The nanobody covers a patch of short helices and loops on crotonobetainyl-CoA--carnitine CoA-transferase from Pseudoalteromonas, where acidic and polar side chains lie beside a pair of aromatic ones. All structures and binding outcomes here are computed, not measured.

Target sequence: MTLSKTLLMTTSLFISAFALASDVQFSSVDANNDGVISQTEAKAVPKVAAQFYQLDENKNGELSEAEFKNFKQ

Starting binder: QVQLVETGGGLVQAGGSLRLSCVASGGTFELEYTGWFRQAPGKERDFVAGIAFVFDFIYYQDSVKGRFTISRDNAKNTVYLQMNSLKPEDTAVYYCKANIYSPRNPPGRKTVWGRGTLVTVSS

Co-folded model of the target and the binder:
Amino acid sequence: MTLSKTLLMTTSLFISAFALASDVQFSSVDANNDGVISQTEAKAVPKVAAQFYQLDENKNGELSEAEFKNFKQ
Amino acid sequence: QVQLVETGGGLVQAGGSLRLSCVASGGTFELEYTGWFRQAPGKERDFVAGIAFVFDFIYYQDSVKGRFTISRDNAKNTVYLQMNSLKPEDTAVYYCKANIYSPRNPPGRKTVWGRGTLVTVSS
């Protein structure tokens, strides 16, 4: 069956397109699912790290889900 | 278990200066943030100044900019708040807060508060 080659090509193209189009989600950055994004969690995602200062409105050193709503993809 | 102890509070006349210290101790920990908050009688606890250690950011509440300076001494696990040009409106109990990140078993965040130090600014 030629399905394995076709599947690999289809999977590769699909993964590449998905990776380029994916938005950053609060839940994907909040690795420990504690309802906030710590600085260490934010540092792992360059776009979030770059916006951390301006997103942290209450200046408590972490990002709430409400604060993350202002994140620009 | 991490503990924070504030020192340096006291009575001072308006226009005077105080330096508060927040000493972190109690085992192995990685601090991400230390901040100073204050609470006047009958009021909510308000942000004053903070250091975000991972990104090396410094924050100030607008009303203290130019008068207060936050700094740290890594060798002493200590964060300072230098308070200059003090006003009666600065009278409050000053608390330090630390955000701690544990990178393993499981990864997690913890917030620790000190018990506070009283600052009284007389007119």

Numbering is sequential along each chain, with no antibody scheme. Each mutant is built on and compared with the parent sequence, the best design up to that point.

## Mutant 1: N99D

Binder Asn99, in CDR3, hydrogen-bonds to the backbone of target Asn60. Scoring N99D suggests poorer binding. The aspartate lacks that bond and sits near target Glu62, where like charges probably repel.

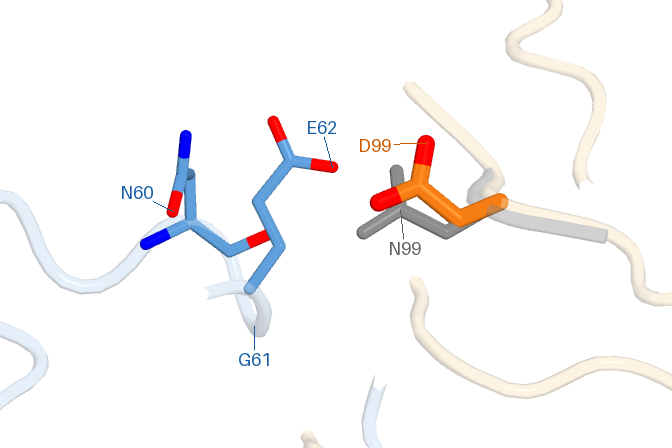
N99D near target Asn60 and Glu62, with the old side chain gray, the new one orange and target residues blue. These views use one predicted model apiece and draw its polar contacts as dashes; some don't hold up in repeat predictions, and the text doesn't count them.

## Mutant 2: A52L

Binder Ala52, in CDR2, only grazes target Gln39. Once A52L is made, the predicted interaction is strengthened. Leucine reaches target Gln39, Phe52 and Gly61, probably filling space that alanine leaves empty. A52L is carried forward.

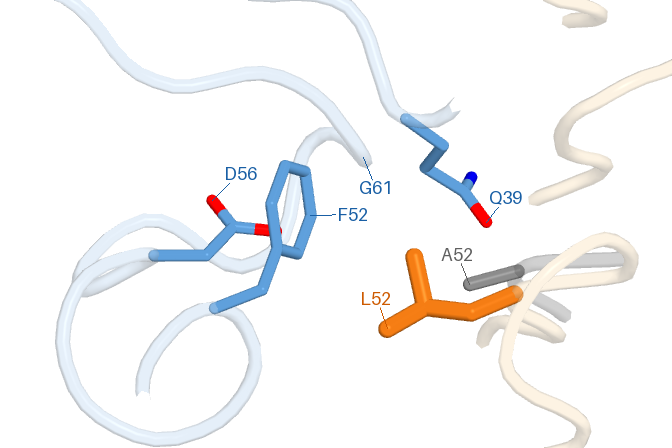
A52L among target Gln39, Phe52 and Gly61.

## Mutant 3: Y59K+Y101S

Binder Tyr59 (CDR2) lies against target Tyr53, Asp56 and Lys59 and hydrogen-bonds to Asp56, while binder Tyr101 (CDR3) touches target Thr40. Swapped into the parent sequence, Y59K+Y101S severely impairs predicted binding. The complex is too uncertain for contacts to be read or either mutation blamed.

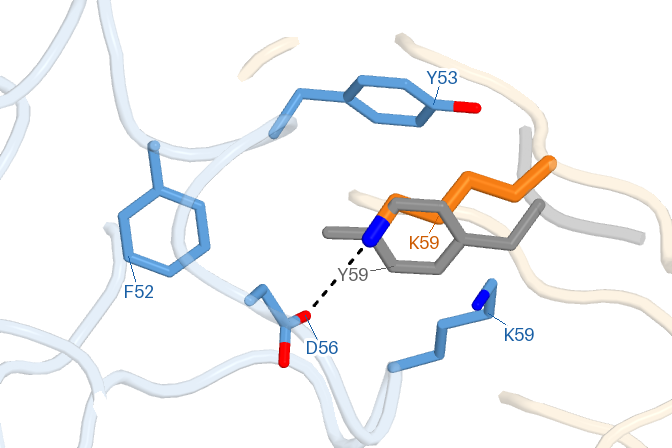
Y59K with target Tyr53, Asp56 and Lys59.

## Mutant 4: F57G+R109Q

Binder Phe57 (CDR2) rests on target Tyr53, and binder Arg109 (CDR3) forms salt bridges with target Asp34 and Glu62. Carrying F57G+R109Q, the binder is predicted to bind better. Neither new residue makes much contact, but the backbones of binder Phe55 and Ile58 gain hydrogen bonds to target Gln39 and Tyr53, respectively. Glycine may let CDR2 settle closer, though its effect is not isolated. Both mutations stay.

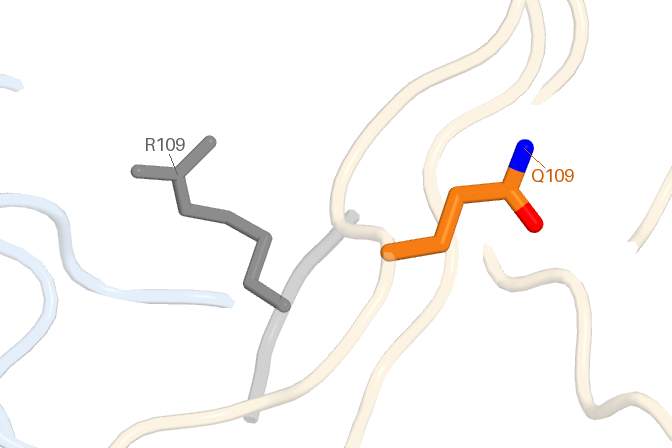
R109Q, with the old binder laid onto the new pose and no target residue near enough to draw.

## Mutant 5: V54I+T111H

Binder Val54 (CDR2) meets target Gln39 through packing and a backbone hydrogen bond, while binder Thr111 (CDR3) has no stable partner. With V54I+T111H, predicted binding comes out stronger. Isoleucine keeps valine's contacts, and histidine adds a hydrogen bond to target Glu62, a plausible but unproven source of the gain. Both join the parent sequence.

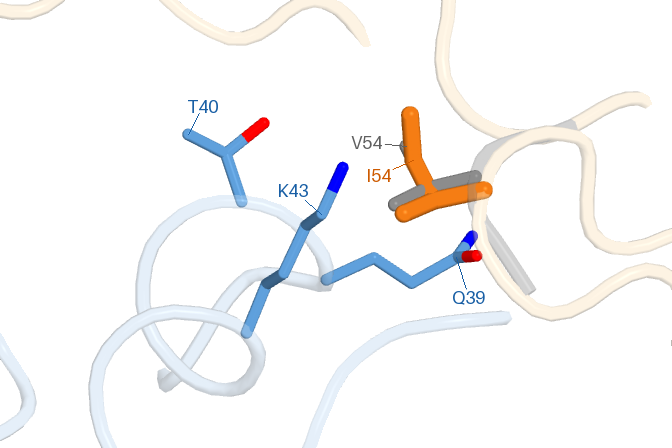
V54I beside target Gln39, Thr40 and Lys43.

## Mutant 6: Y33N+Y101S

Binder Tyr33 (CDR1) hydrogen-bonds to the backbone of target Lys59 and covers Asn60 and Gly61. Binder Tyr101 now lies on target Ser38, Thr40 and Glu41. Scoring Y33N+Y101S suggests far poorer binding. Both replacements hardly reach the target, apparently too short to stand in for the rings.

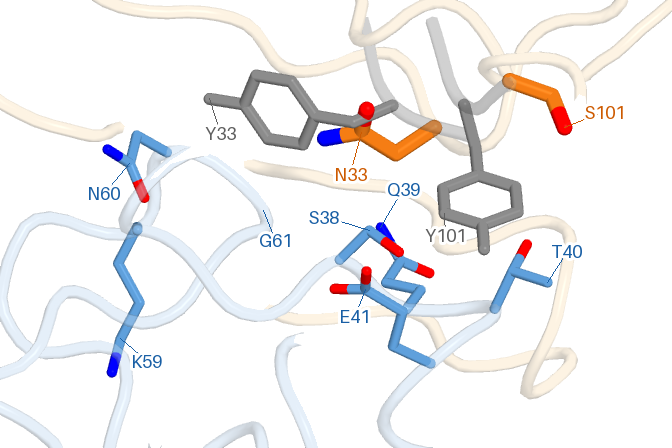
Y33N+Y101S with target Ser38 to Glu41 and Lys59 to Gly61.

## Mutant 7: F55L+K110L

Binder Phe55 (CDR2) nestles among target Gln39, Ala42, Lys43, Ala49 and Phe52. Binder Lys110 (CDR3) touches target Asp34 and hydrogen-bonds to its backbone. Once F55L+K110L is made, the modelled interaction is undermined. Binder Leu55 misses target Ala42, and binder Leu110 finds no lasting contact, so either loss could matter.

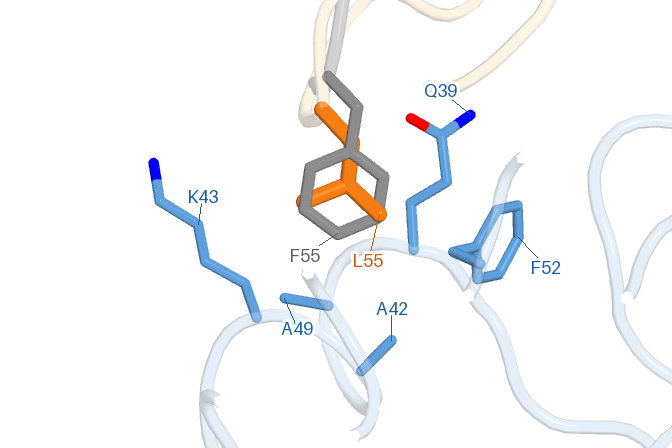
F55L among target Gln39, Ala42, Lys43, Ala49 and Phe52.

## Mutant 8: F53Y+Y59K

Binder Phe53 (CDR2) only brushes target Gln39, while binder Tyr59 spans target Tyr53, Asp56 and Lys59. In the parent sequence, F53Y+Y59K sharply impairs predicted binding. Position 53 remains peripheral. The new lysine hydrogen-bonds to the backbones of target Tyr53 and Asp56, but binder Tyr60 loses its backbone bond to target Lys59. A flexible, charged chain probably replaces the flat ring poorly.

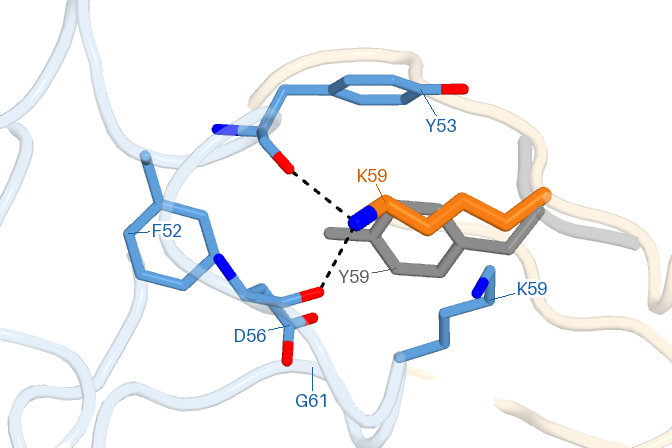
Y59K against target Tyr53, Asp56 and Lys59.

## Mutant 9: F55W

Binder Phe55 occupies the site lined by target Ala42, Lys43, Ala49 and Phe52, with its backbone bonded to Gln39. Carrying F55W, the binder is expected to bind worse. Tryptophan loses both that bond and the contact with target Ala42, suggesting it is too bulky to seat as well.

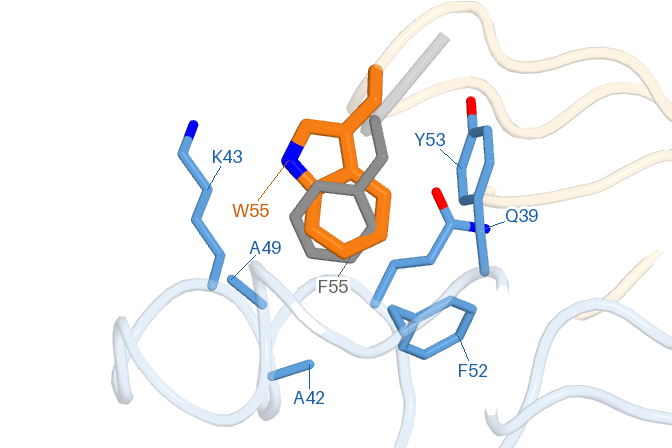
F55W among target Gln39, Ala42, Lys43, Ala49 and Phe52.

## Mutant 10: L52M+F55L

Binder Leu52 touches target Gln39, Phe52 and Gly61, and binder Phe55 reaches target Ala42 and Ala49 within its site. With L52M+F55L, computed binding comes out weaker. Methionine gives up Gly61 and the new leucine misses both alanines, so these hydrophobic substitutes seem to fit less snugly.

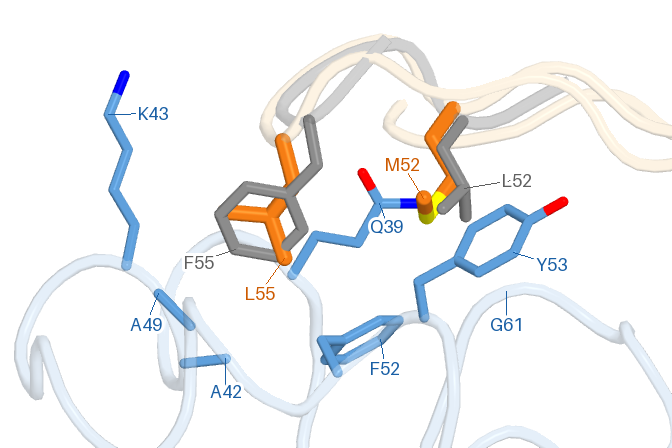
L52M+F55L with target Gln39, Ala42, Ala49, Phe52 and Gly61.

## Mutant 11: Y33S

Binder Tyr33 sits on the target loop from Lys59 to Gly61. Scoring Y33S suggests much poorer binding. Serine hydrogen-bonds to target Gln39 instead and leaves the loop, while binder Ile54 loses its backbone bond to Gln39. This lone mutation implies that tyrosine's reach matters and a hydroxyl alone is insufficient.

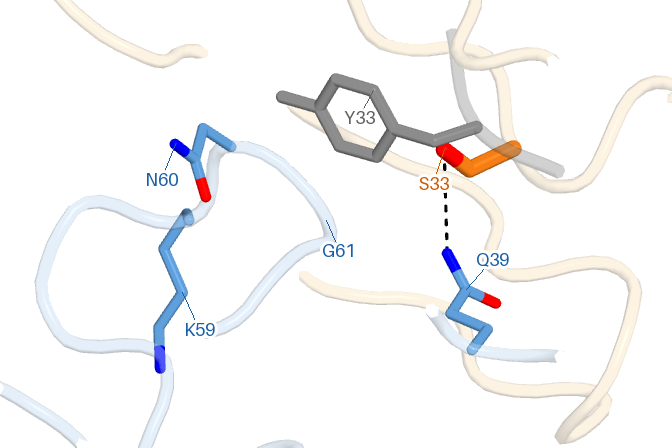
Y33S with target Gln39, Lys59, Asn60 and Gly61.

## Mutant 12: L52V+F55L

Binder Leu52 and Phe55 both contact target Gln39 and Phe52. Once L52V+F55L is made, the predicted interaction is badly undermined. Valine loses target Phe52 and Gly61, both new residues meet target Tyr53, and binder Ile58 and Tyr60 lose their backbone bonds. The smaller pair appears to shift CDR2 out of place.

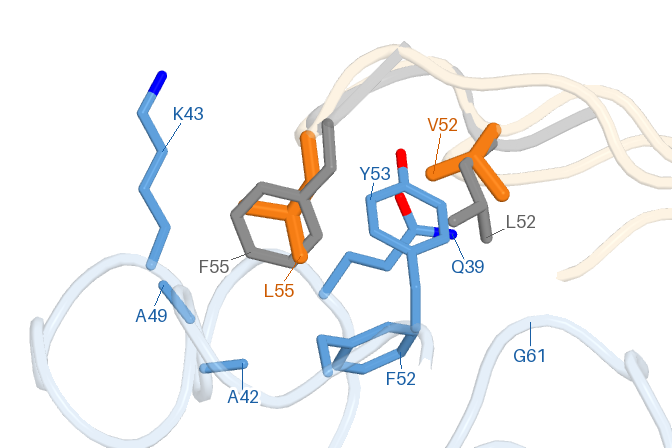
L52V+F55L with target Gln39, Phe52, Tyr53 and Gly61.

## Mutant 13: R104D

Binder Arg104, in CDR3, scarcely contacts target Asn32. Swapped into the parent sequence, R104D leaves predicted binding about the same. Aspartate is equally detached, which probably explains why reversing the charge is tolerated. The mutation is not kept.

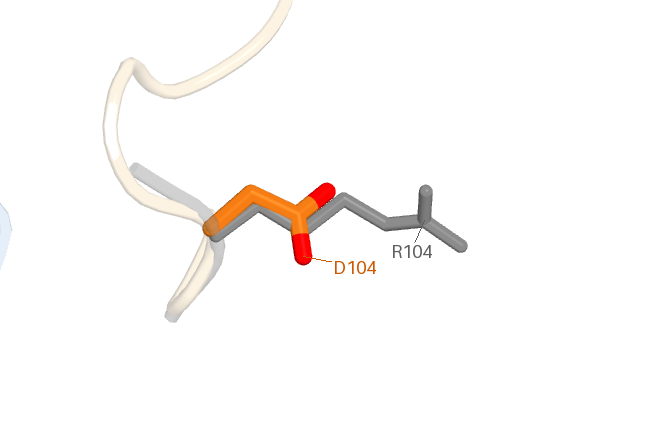
R104D, with no target residue near enough to draw.

## Mutant 14: K97R+H111K

In CDR3, binder Lys97 grazes target Asn60, and binder His111 hydrogen-bonds to target Glu62. Carrying K97R+H111K, the binder is predicted to bind worse. Both new residues form salt bridges with Glu62, but binder Glu32 loses its bonds to the backbones of target Gln39 and Thr40. The charge pairing may come at the expense of CDR1's fit.

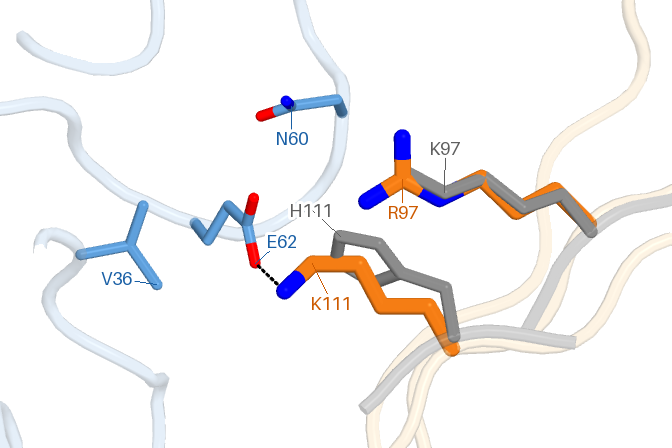
K97R+H111K near target Val36, Asn60 and Glu62.

## Mutant 15: F53N+G57V

Binder Phe53 and Gly57 make only glancing contact with target Gln39 and Tyr53, respectively. With F53N+G57V, modelled binding comes out weaker. Asparagine stays peripheral, while valine presses on target Tyr53 and binder Ile58 loses its backbone bond there. That bond is also absent with binder Phe57, hinting that a side chain here gets in the way.

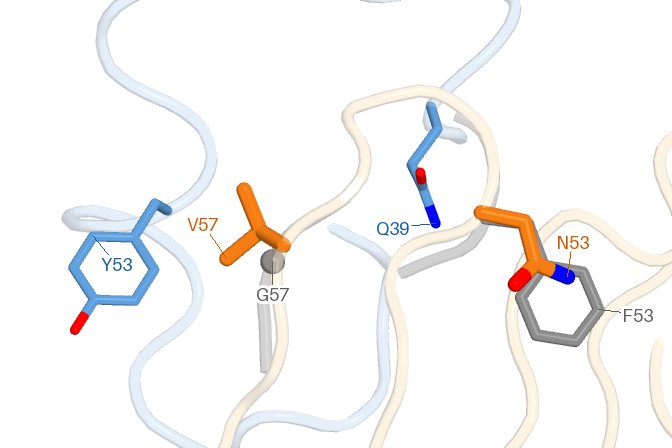
F53N+G57V near target Gln39 and Tyr53.

## Mutant 16: F53S+Y59W

Binder Phe53 skims target Gln39, and binder Tyr59 combines packing with a hydrogen bond to target Asp56. Scoring F53S+Y59W suggests poorer binding. Serine adds little contact. Tryptophan still covers target Tyr53, Asp56 and Lys59 but lacks the bond, so tyrosine's hydroxyl may count as well as its ring.

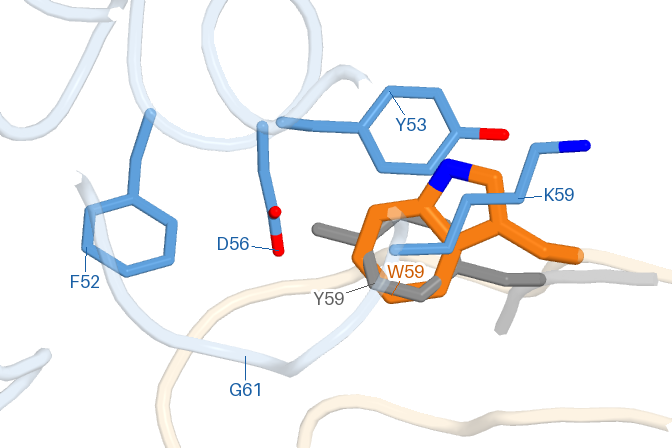
Y59W against target Tyr53, Asp56 and Lys59.

## Mutant 17: L52G+Y101H

Binder Leu52 contacts target Gln39, Phe52 and Gly61, and binder Tyr101 covers target Ser38, Thr40 and Glu41. Once L52G+Y101H is made, the computed interaction is greatly weakened. Both replacements are left almost without contact, and binder Glu32 loses its hold on target Gln39. Lost packing at either site could be responsible.

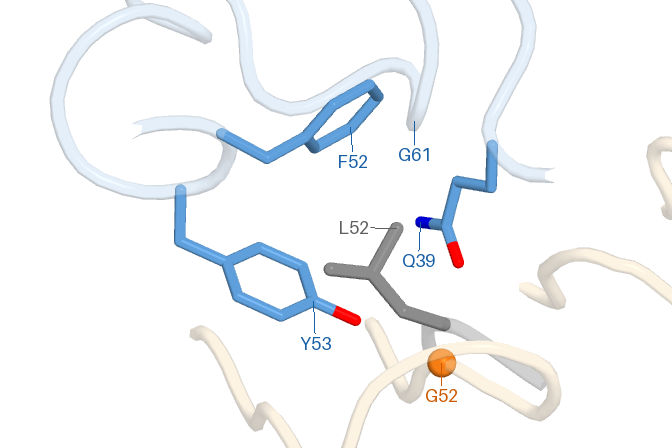
L52G with target Gln39, Phe52, Tyr53 and Gly61.

## Mutant 18: Y59Q+P107N

Binder Tyr59 rests on target Tyr53, Asp56 and Lys59, and binder Pro107 (CDR3) on target Asn32 and Asp34. In the parent sequence, Y59Q+P107N strongly impairs predicted binding. Glutamine makes only faint contact, asparagine has no stable partner, and binder Ile58 and Tyr60 lose their backbone bonds. Both rings may help hold their loops against the target.

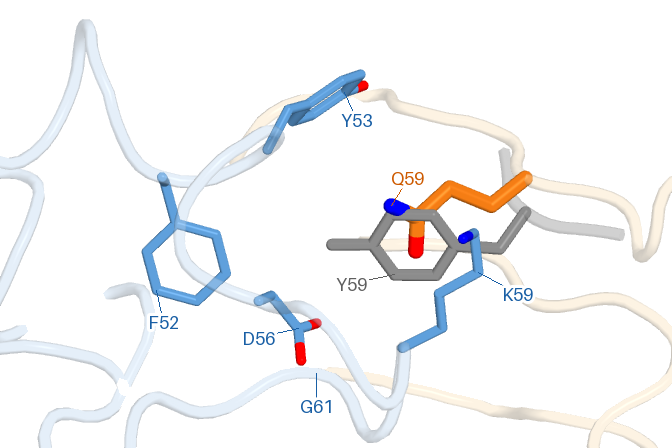
Y59Q near target Tyr53, Asp56 and Lys59.

## Mutant 19: I54V+Y59G

Binder Ile54 packs and hydrogen-bonds with target Gln39, as binder Tyr59 does with target Asp56. Carrying I54V+Y59G, the binder is expected to bind far worse. Valine preserves its contacts, whereas glycine merely brushes target Tyr53 and binder Tyr60 loses its bond to target Lys59. The missing tyrosine is the likelier cause.

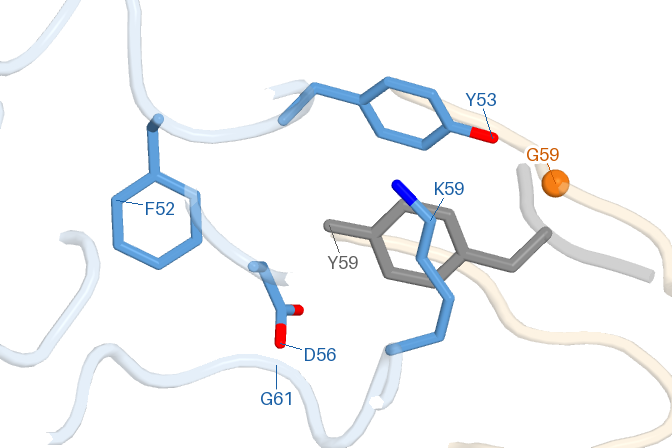
Y59G near target Tyr53, Asp56 and Lys59.

## What the predictions favor

The best design is mutant 5, which carries A52L+V54I+F57G+R109Q+T111H. It has a confidently modelled interface and is predicted to bind far better than the starting binder.

Final binder: QVQLVETGGGLVQAGGSLRLSCVASGGTFELEYTGWFRQAPGKERDFVAGILFIFDGIYYQDSVKGRFTISRDNAKNTVYLQMNSLKPEDTAVYYCKANIYSPRNPPGQKHVWGRGTLVTVSS

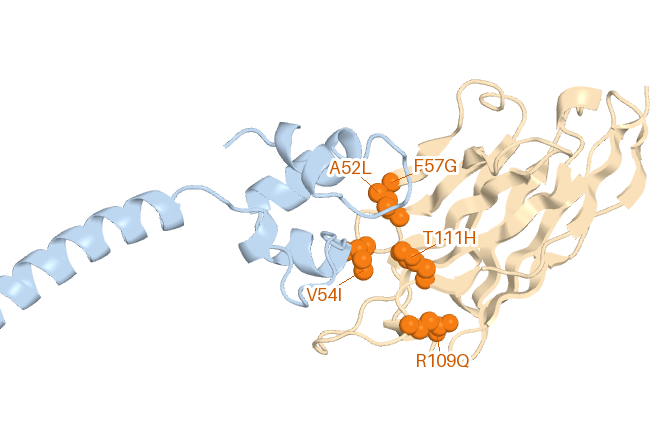
The final complex, with the target pale blue, the binder pale orange and the mutated side chains as orange spheres.

The predictions favor close-fitting hydrophobic side chains around target Gln39 and Phe52: leucine at binder position 52, and phenylalanine rather than tryptophan, and probably leucine, at 55. They favor tyrosine at binder position 33, over the target's Lys59 to Gly61 loop. Tyrosines also appear preferred at binder 59, against target Tyr53 and Asp56, and binder 101, against target Ser38, Thr40 and Glu41, though that evidence comes only from double mutants.

Binder Glu32 and the CDR2 backbone supply hydrogen bonds worth preserving, which glycine at 57 may assist. Near target Glu62, the models favor hydrogen-bonding residues such as binder Asn99 and His111, while binder position 104 tolerates either charge. They argue against an acid at binder 99, against shrinking the main packing residues, and against adding salt bridges at the cost of the existing fit.